Researcher: How does a nanobody grip a site where charged side chains surround a few hydrophobic ones and a stretch of loop backbone? The target is a winged helix-turn-helix domain-containing protein from Thermus scotoductus.

Target sequence: ARLRRGEVRPRRVEVGEVVLEVEARRVLKGSLPIGLTAKEYQVLELLVLNRGRVFSKDEILERIWGPGYEGESNLVEVYVKNLRKKLGEEVIETIRGLGYRVPG

Starting nanobody: QVQLQESGGGLVQAGGSLRLSCAASGRTSGIKAMAWFRQTPGKEREFVAAIYFRSGSTLYADSVKGRLTISRGNAKNTVSLQMNVLKPDDTAVYYCAAGVNYGGLPSTYWGQGTQVTVSS

Modelled complex:
């Protein structure tokens, strides 16, 4: 999901106590640095930059791991669980039957 | 500026306990969270535990979950780390950190560290 044409890409996005510094690819919580793997960062960035939008598992897989990915069926769930461990349970909502969202 | 003072480190036998404390002073009104990190020689600092002041929530590294507990101390802007069932692998310099945000500008402040040594 891209920003609308003509909009400046945000340098910083705040969601609760979580801050994403996009150009630096750095994540803070409560102004403390939080280490994420590259894939964890990519999943978080997708959801944060499109906060409020629900992404299905398949959309996340396609966007982050590429079209035609045929790996483990629970991969997205694992990454969401890891992000919740590192950033708090409230950072990503599960929308039952539909997918995941960073609240907006 | 925020200054952080750790205390409570020392030498302890494996299986023992220690309680670390950290007090923040200076311009403390912007503190959003306080945390403990640790470092062994030749390695990067690793996250141990954090407490987030707005929500009251806590976060722990997997390696310490169930053995170490972070909590707010009795005095304002004080946190402690209760360390139980200590293992030699817990030997490290433990650093207090404060996450501070003034005017939307986040900063991390660090203490000088306190040594914890766990003997077998």
């Amino acid at each position: 999901a891209r920003l609308r044409r003509g909009e400046v890409r945000p340098r910083r996005v705040e969601v609760g106590e979580v801050v994403l510094e996009v150009e630096a690819r750095r994540v803070l919580k409560g102004s403390l640095p939080i280490g994420l793997t590259a894939k964890e960062y990519q999943v978080l960035e997708l959801l944060v930059l499109n906060r409020g939008r629900v992404f299905s598992k398949d959309e996340i897989l396609e966007r982050i791991w590429g079209p035609g990915y045929e790996g483990e069926s629970n991969l997205v769930e694992v990454y969401v669980k890891n992000l919740r461990k590192k950033l708090g349970e409230e950072v990503i909502e599960t929308i039952r039957g539909l997918g995941y969202r960073v609240p907006g | 500026q925020v200054q952080l003072q750790e205390s409570g480190g020392g030498l302890v036998q494996a299986g023992g306990s220690l309680r670390l404390s950290c007090a923040a002073s200076g311009r403390t009104s912007g503190i959003k969270a306080m945390a403990w990190f640790r470092q062994t020689p030749g390695k990067e600092r690793e996250f141990v535990a954090a407490i987030y002041f707005r929500s009251g929530s806590t976060l722990y590294a997997d390696s310490v979950k169930g053995r170490l507990t972070i909590s707010r101390g009795n005095a304002k802007n004080t946190v402690s780390l209760q360390m139980n069932v200590l293992k030699p692998d817990d030997t490290a310099v433990y650093y207090c950190a404060a996450g501070v945000n003034y005017g939307g500008l986040p900063s991390t402040y660090w203490g000088q560290g306190t040594q914890v040594t766990v003997s077998s």

Modeller: It has to cover the nonpolar surface while leaving polar groups either paired or in water. Every structure and outcome here is a computed prediction, with no experiment behind it. Numbering is sequential along each chain and follows no antibody scheme.

Researcher: The first step combines V100P and P106L in the binder's CDR3. What happens?

Modeller: Predicted affinity is much lower. In the starting design, our reference until something outranks it, V100 makes a backbone hydrogen bond to target S31, and P106 rests against target L28 and S31. The variant has no reliable bound position. Proline lacks an amide hydrogen and restricts the backbone, which might disrupt that bond, but either substitution could be responsible.

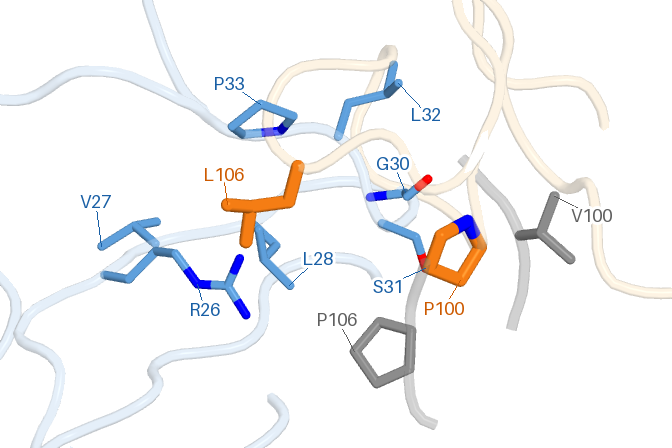
V100P and P106L are overlaid on the reference pose near target L28, S31 and P33, with old side chains gray, new ones orange and target residues blue. Only one of the repeated predictions is pictured each time, with dashes for its possible hydrogen bonds; the description keeps to bonds found in a majority of the models.

Researcher: And V100D alone?

Modeller: It ranks worse. Valine's backbone bond to target S31 gives way to an uncertain binding arrangement. Aspartate can make the same backbone bonds, so the cost may lie in its charge or its weaker preference for an extended backbone.

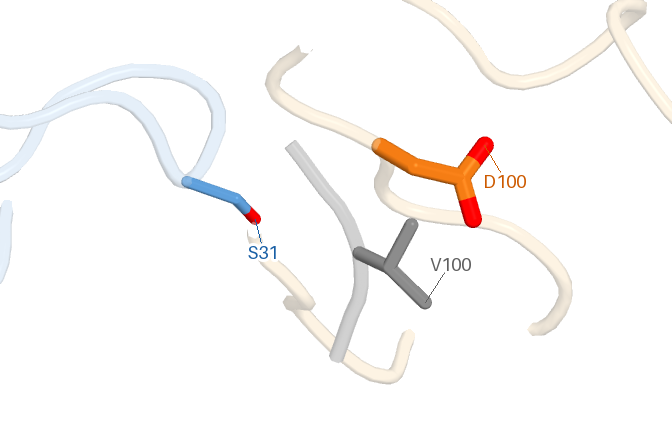
V100D is shown beside target S31.

Researcher: What about Y52I, in CDR2?

Modeller: That is predicted to be harmful. The tyrosine lies against target E17, K29 and G30, whereas the isoleucine variant cannot be placed with confidence. A broad ring with a polar tip plausibly covers this turn better than a short, branched hydrocarbon.

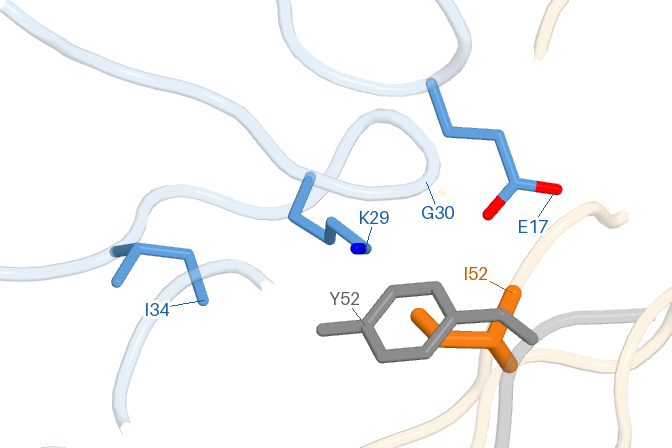
Y52I is shown with target E17, K29, G30 and I34.

Researcher: How does K32L in CDR1 fare?

Modeller: Predicted affinity increases, and this becomes the reference. Leucine sits against target G30, as lysine does. Elsewhere, binder framework residue F37 gains contact with target P33, while binder A33 loses contact with target G30. Glycine offers no charge to pair with, so leucine may cover it more cheaply, without bringing a positive charge near target K29.

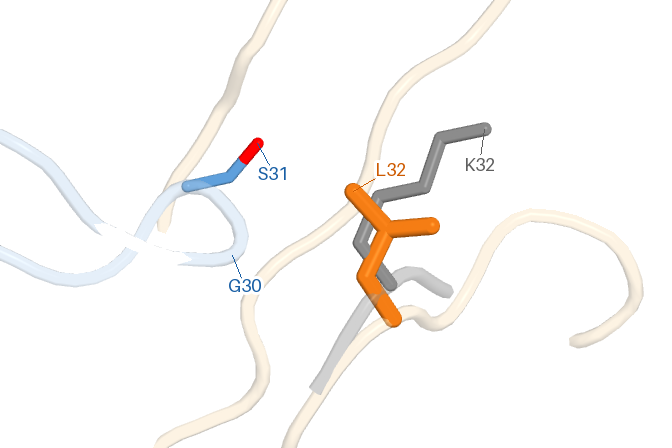
K32L appears next to target G30 and S31.

Researcher: What does L32Y do at that same binder position?

Modeller: It ranks far worse than the new reference. Leucine's fit against target G30 is replaced by no dependable pose. The larger, rigid ring may not fit so close to the target backbone.

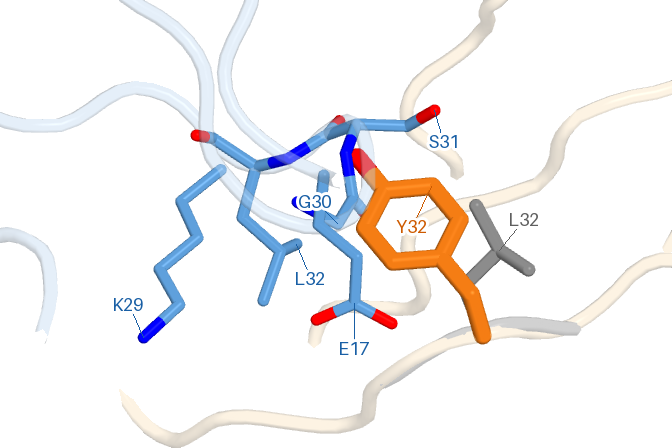
Binder L32Y is overlaid on the reference pose near target K29, G30 and S31.

Researcher: The next step pairs S57M in CDR2 with L105I in CDR3. What is the result?

Modeller: The pair is predicted to be helpful, and both join K32L in the reference. Serine 57 has no stable contact, but methionine reaches target K29, where its flexible side chain could lie along the lysine's hydrocarbon stem. Binder residue 105 makes no lasting contact as either leucine or isoleucine. The new packing is a plausible explanation, though neither substitution is assessed alone.

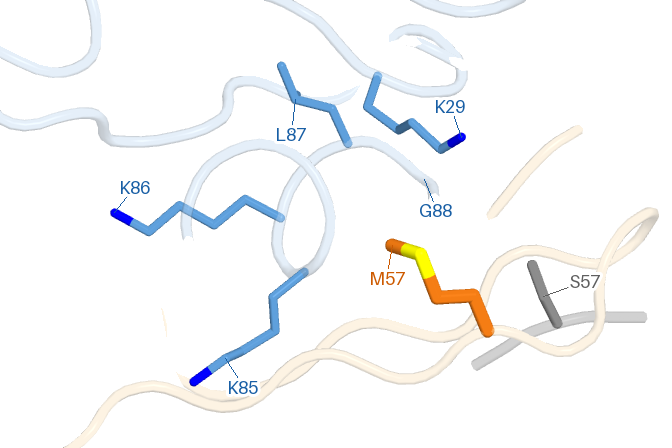
S57M is shown with target K29 and the stretch from K85 to G88.

Researcher: What about L59W in CDR2 together with A97V in CDR3?

Modeller: Predicted affinity decreases sharply. Leucine 59 leans on target K86, and tryptophan extends this to K85. Valine 97 presses on target L32, which alanine only grazes, and binder Y52 also meets that leucine. These added contacts do not explain the loss, and they show that more contact need not mean a better design.

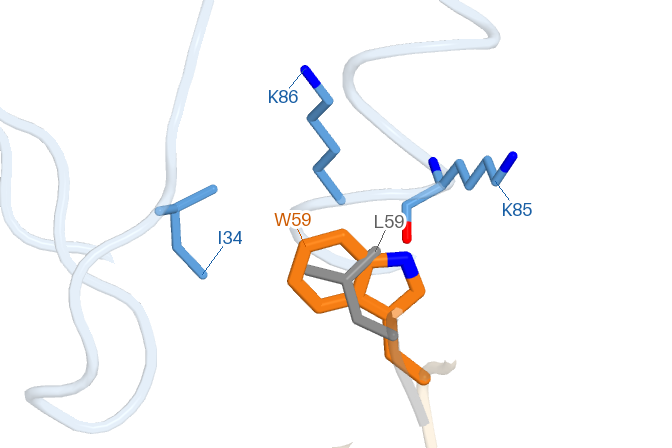
L59W is shown with target I34, K85 and K86.

Researcher: And P106I, in CDR3?

Modeller: It is predicted to be very damaging. In the current reference, the proline nestles against target R12, L28 and S31; with isoleucine, no trustworthy pose emerges. Hydrophobicity alone seems insufficient, perhaps because proline's compact ring also holds the loop in shape.

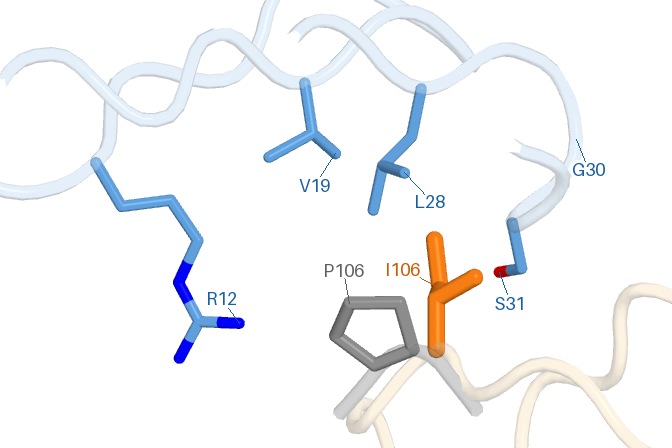
P106I is overlaid on the reference pose near target R12, L28 and S31.

Researcher: How does L59E compare with the reference?

Modeller: Its predicted affinity is far lower. Leucine's packing against target K86 is lost, and glutamate only skims target K29, K85, K86 and L87. Contacts gained elsewhere do not compensate: binder A33 with target G30, binder T108 with target P33, and a backbone hydrogen bond from binder G104 to target R12. Despite the nearby lysines, the glutamate forms no salt bridge, so it apparently gives up nonpolar contact for little return.

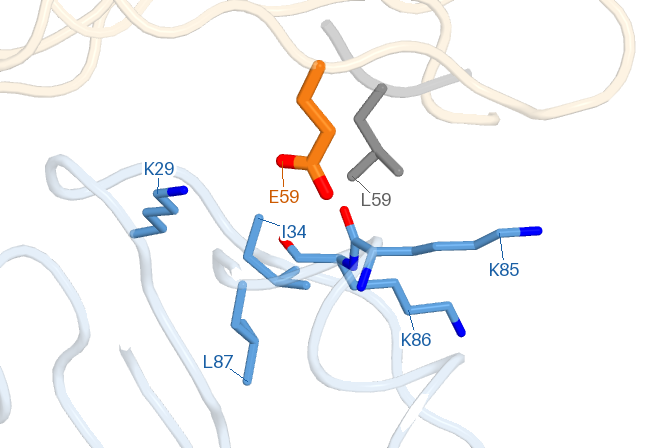
L59E is shown among target K29, I34, K85, K86 and L87.

Researcher: What follows from A33R in CDR1 with G99N in CDR3?

Modeller: The design ranks much worse. Binder A33 sits against target L32, and binder G99 brushes target G30, S31 and L32. The variant's placement is unresolved. Both substitutions add bulk and polarity beside the target loop, so crowding is plausible, but this step cannot separate them.

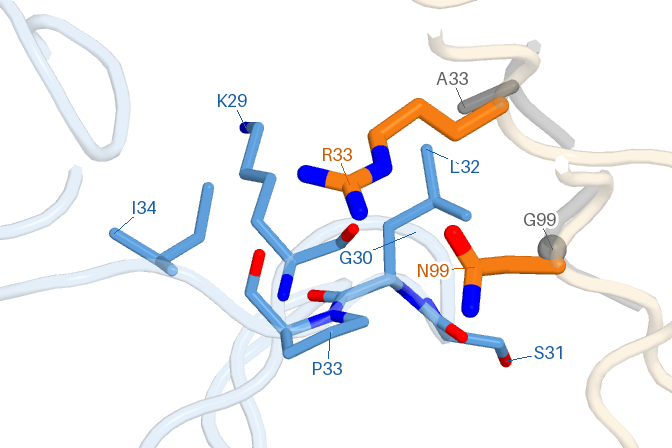
A33R and G99N are overlaid on the reference pose along target K29 to I34.

Researcher: And Y52E combined with V100Y?

Modeller: Together they are predicted to be strongly harmful. The reference has Y52 against target K29 and G30, and the V100 backbone bonded to target S31; the variant has no convincing bound arrangement. Losing the ring at 52, adding one at 100, or both could be the cause.

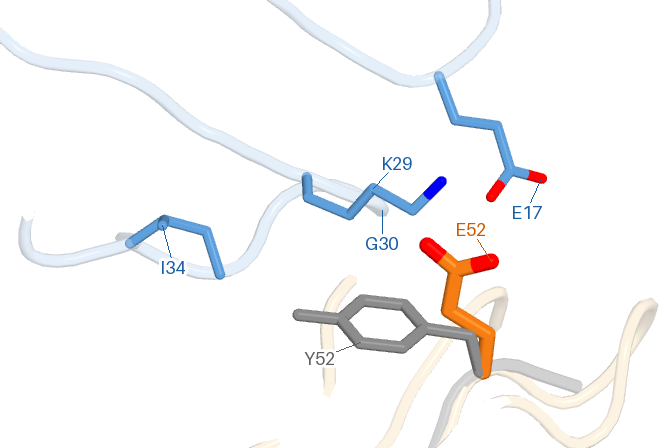
Y52E is overlaid on the reference pose near target E17, K29 and G30.

Researcher: What does A33R do by itself?

Modeller: Predicted affinity decreases steeply. Alanine fits against target L32, while the arginine variant cannot be positioned reliably. A long, charged side chain probably suits this close hydrophobic contact poorly. A33R is therefore enough for a large loss, and the effect of G99N remains unknown.

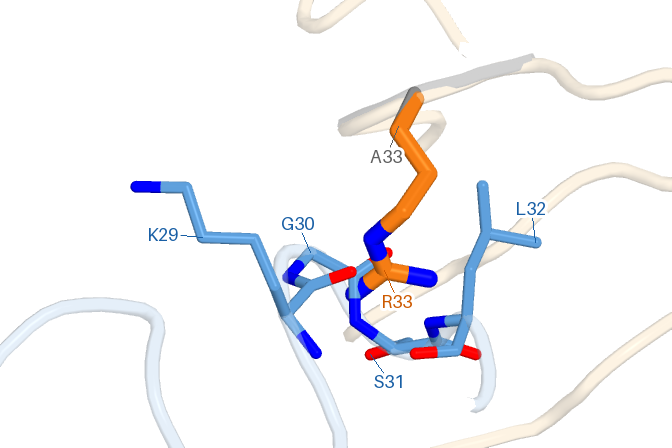
A33R is overlaid on the reference pose beside target K29 to L32.

Researcher: What about A98G, near the base of CDR3?

Modeller: It is predicted to be advantageous, and is carried into the reference. Alanine and glycine both make only glancing contact with target L32, so the contacts offer no explanation. Removing the methyl group might let the loop settle more comfortably, but that is conjecture.

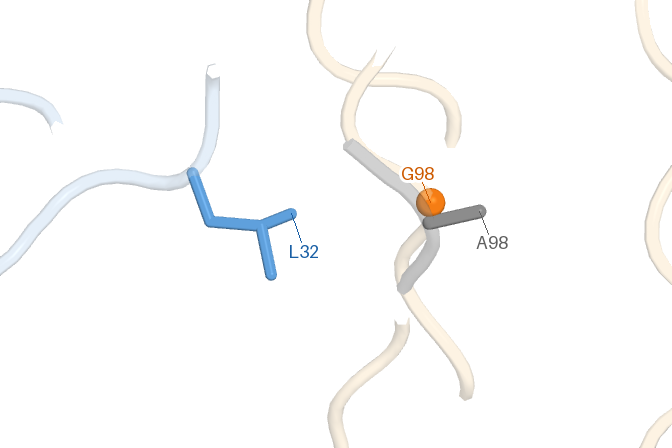
A98G is shown beside target L32.

Researcher: How do V100A and S107T fare together in CDR3?

Modeller: They rank far worse. In the reference, target S31 bonds to the V100 backbone and is lightly touched by S107; afterwards the pose is uncertain. Valine's branching may support the backbone geometry in a way alanine cannot, although threonine's extra methyl could also contribute.

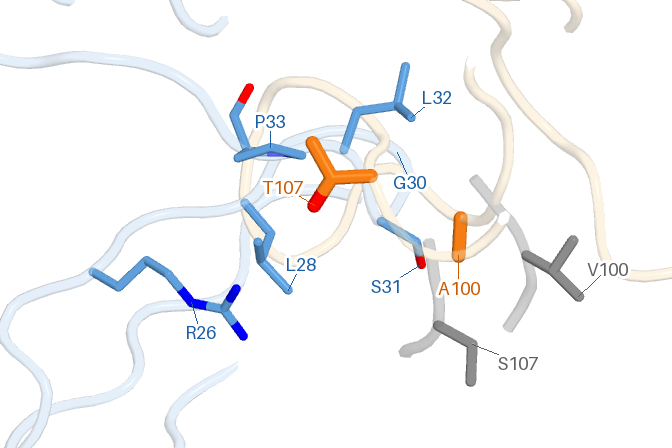
V100A and S107T are overlaid on the reference pose near target L28, S31 and P33.

Researcher: And L32F in the binder's CDR1?

Modeller: Predicted affinity is much lower. Leucine covers target G30, but phenylalanine yields no credible placement. Since tyrosine behaves likewise, the aromatic bulk is a likelier problem than tyrosine's hydroxyl.

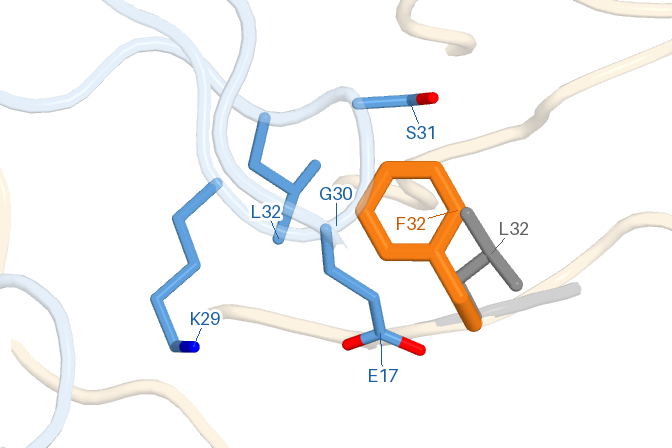
Binder L32F is overlaid on the reference pose near target K29, G30 and S31.

Researcher: What happens with P106L alone?

Modeller: It is predicted to be highly damaging. Proline's packing against target R12, L28 and S31 becomes marginal contact with target R12, V19 and S31, and the binder shifts position. As with isoleucine, a larger hydrophobic side chain seems unable to replace the ring. This could account for the first step's loss, without showing that V100P is tolerated.

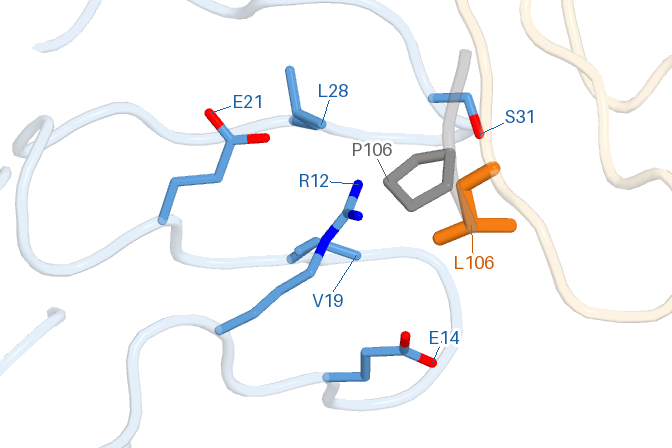
P106L is shown with target R12, V19, L28 and S31.

Researcher: Which design is best overall?

Modeller: The one carrying K32L, S57M, A98G and L105I. It ranks far better than the start, and its interface is predicted with confidence.

Final sequence: QVQLQESGGGLVQAGGSLRLSCAASGRTSGILAMAWFRQTPGKEREFVAAIYFRSGMTLYADSVKGRLTISRGNAKNTVSLQMNVLKPDDTAVYYCAGGVNYGGIPSTYWGQGTQVTVSS

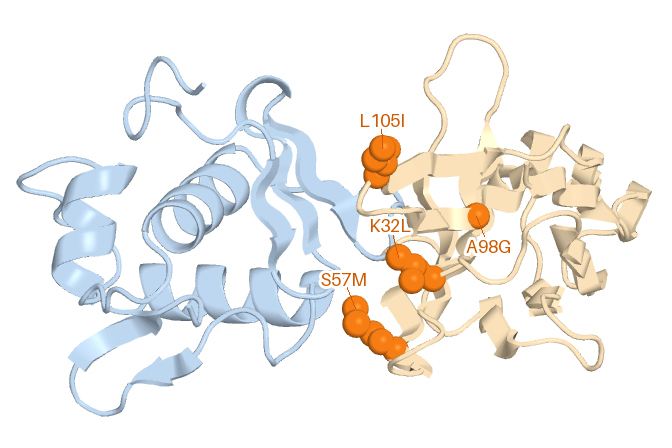
The whole final complex shows the target in pale blue and the binder in pale orange, with side chains that differ from the start as orange spheres.

Researcher: So what does this target want from a binder?

Modeller: The predictions favor a close, mostly nonpolar fit along target L28 to I34, anchored by hydrogen bonds to target S31 from binder T108 and the V100 backbone. On the binder, they favor leucine at 32 over target G30, a small alanine at 33 against target L32, and proline at 106 against target R12, L28 and S31. Binder F37 and T108 meet target P33, though neither is varied.

In CDR2, they favor tyrosine at 52 over target K29 and G30, and leucine at 59 against target I34 and K86. Methionine at 57, reaching target K29, is favored in company with isoleucine at 105, and glycine is preferred to alanine at 98.

They argue against aromatic rings at binder position 32, arginine at 33, acidic side chains at 59 or 100, and swapping proline 106 for a branched hydrocarbon. Although the site is rich in charged residues, predicted affinity appears to depend more on side chains of fitting size and shape than on added charge or bulk.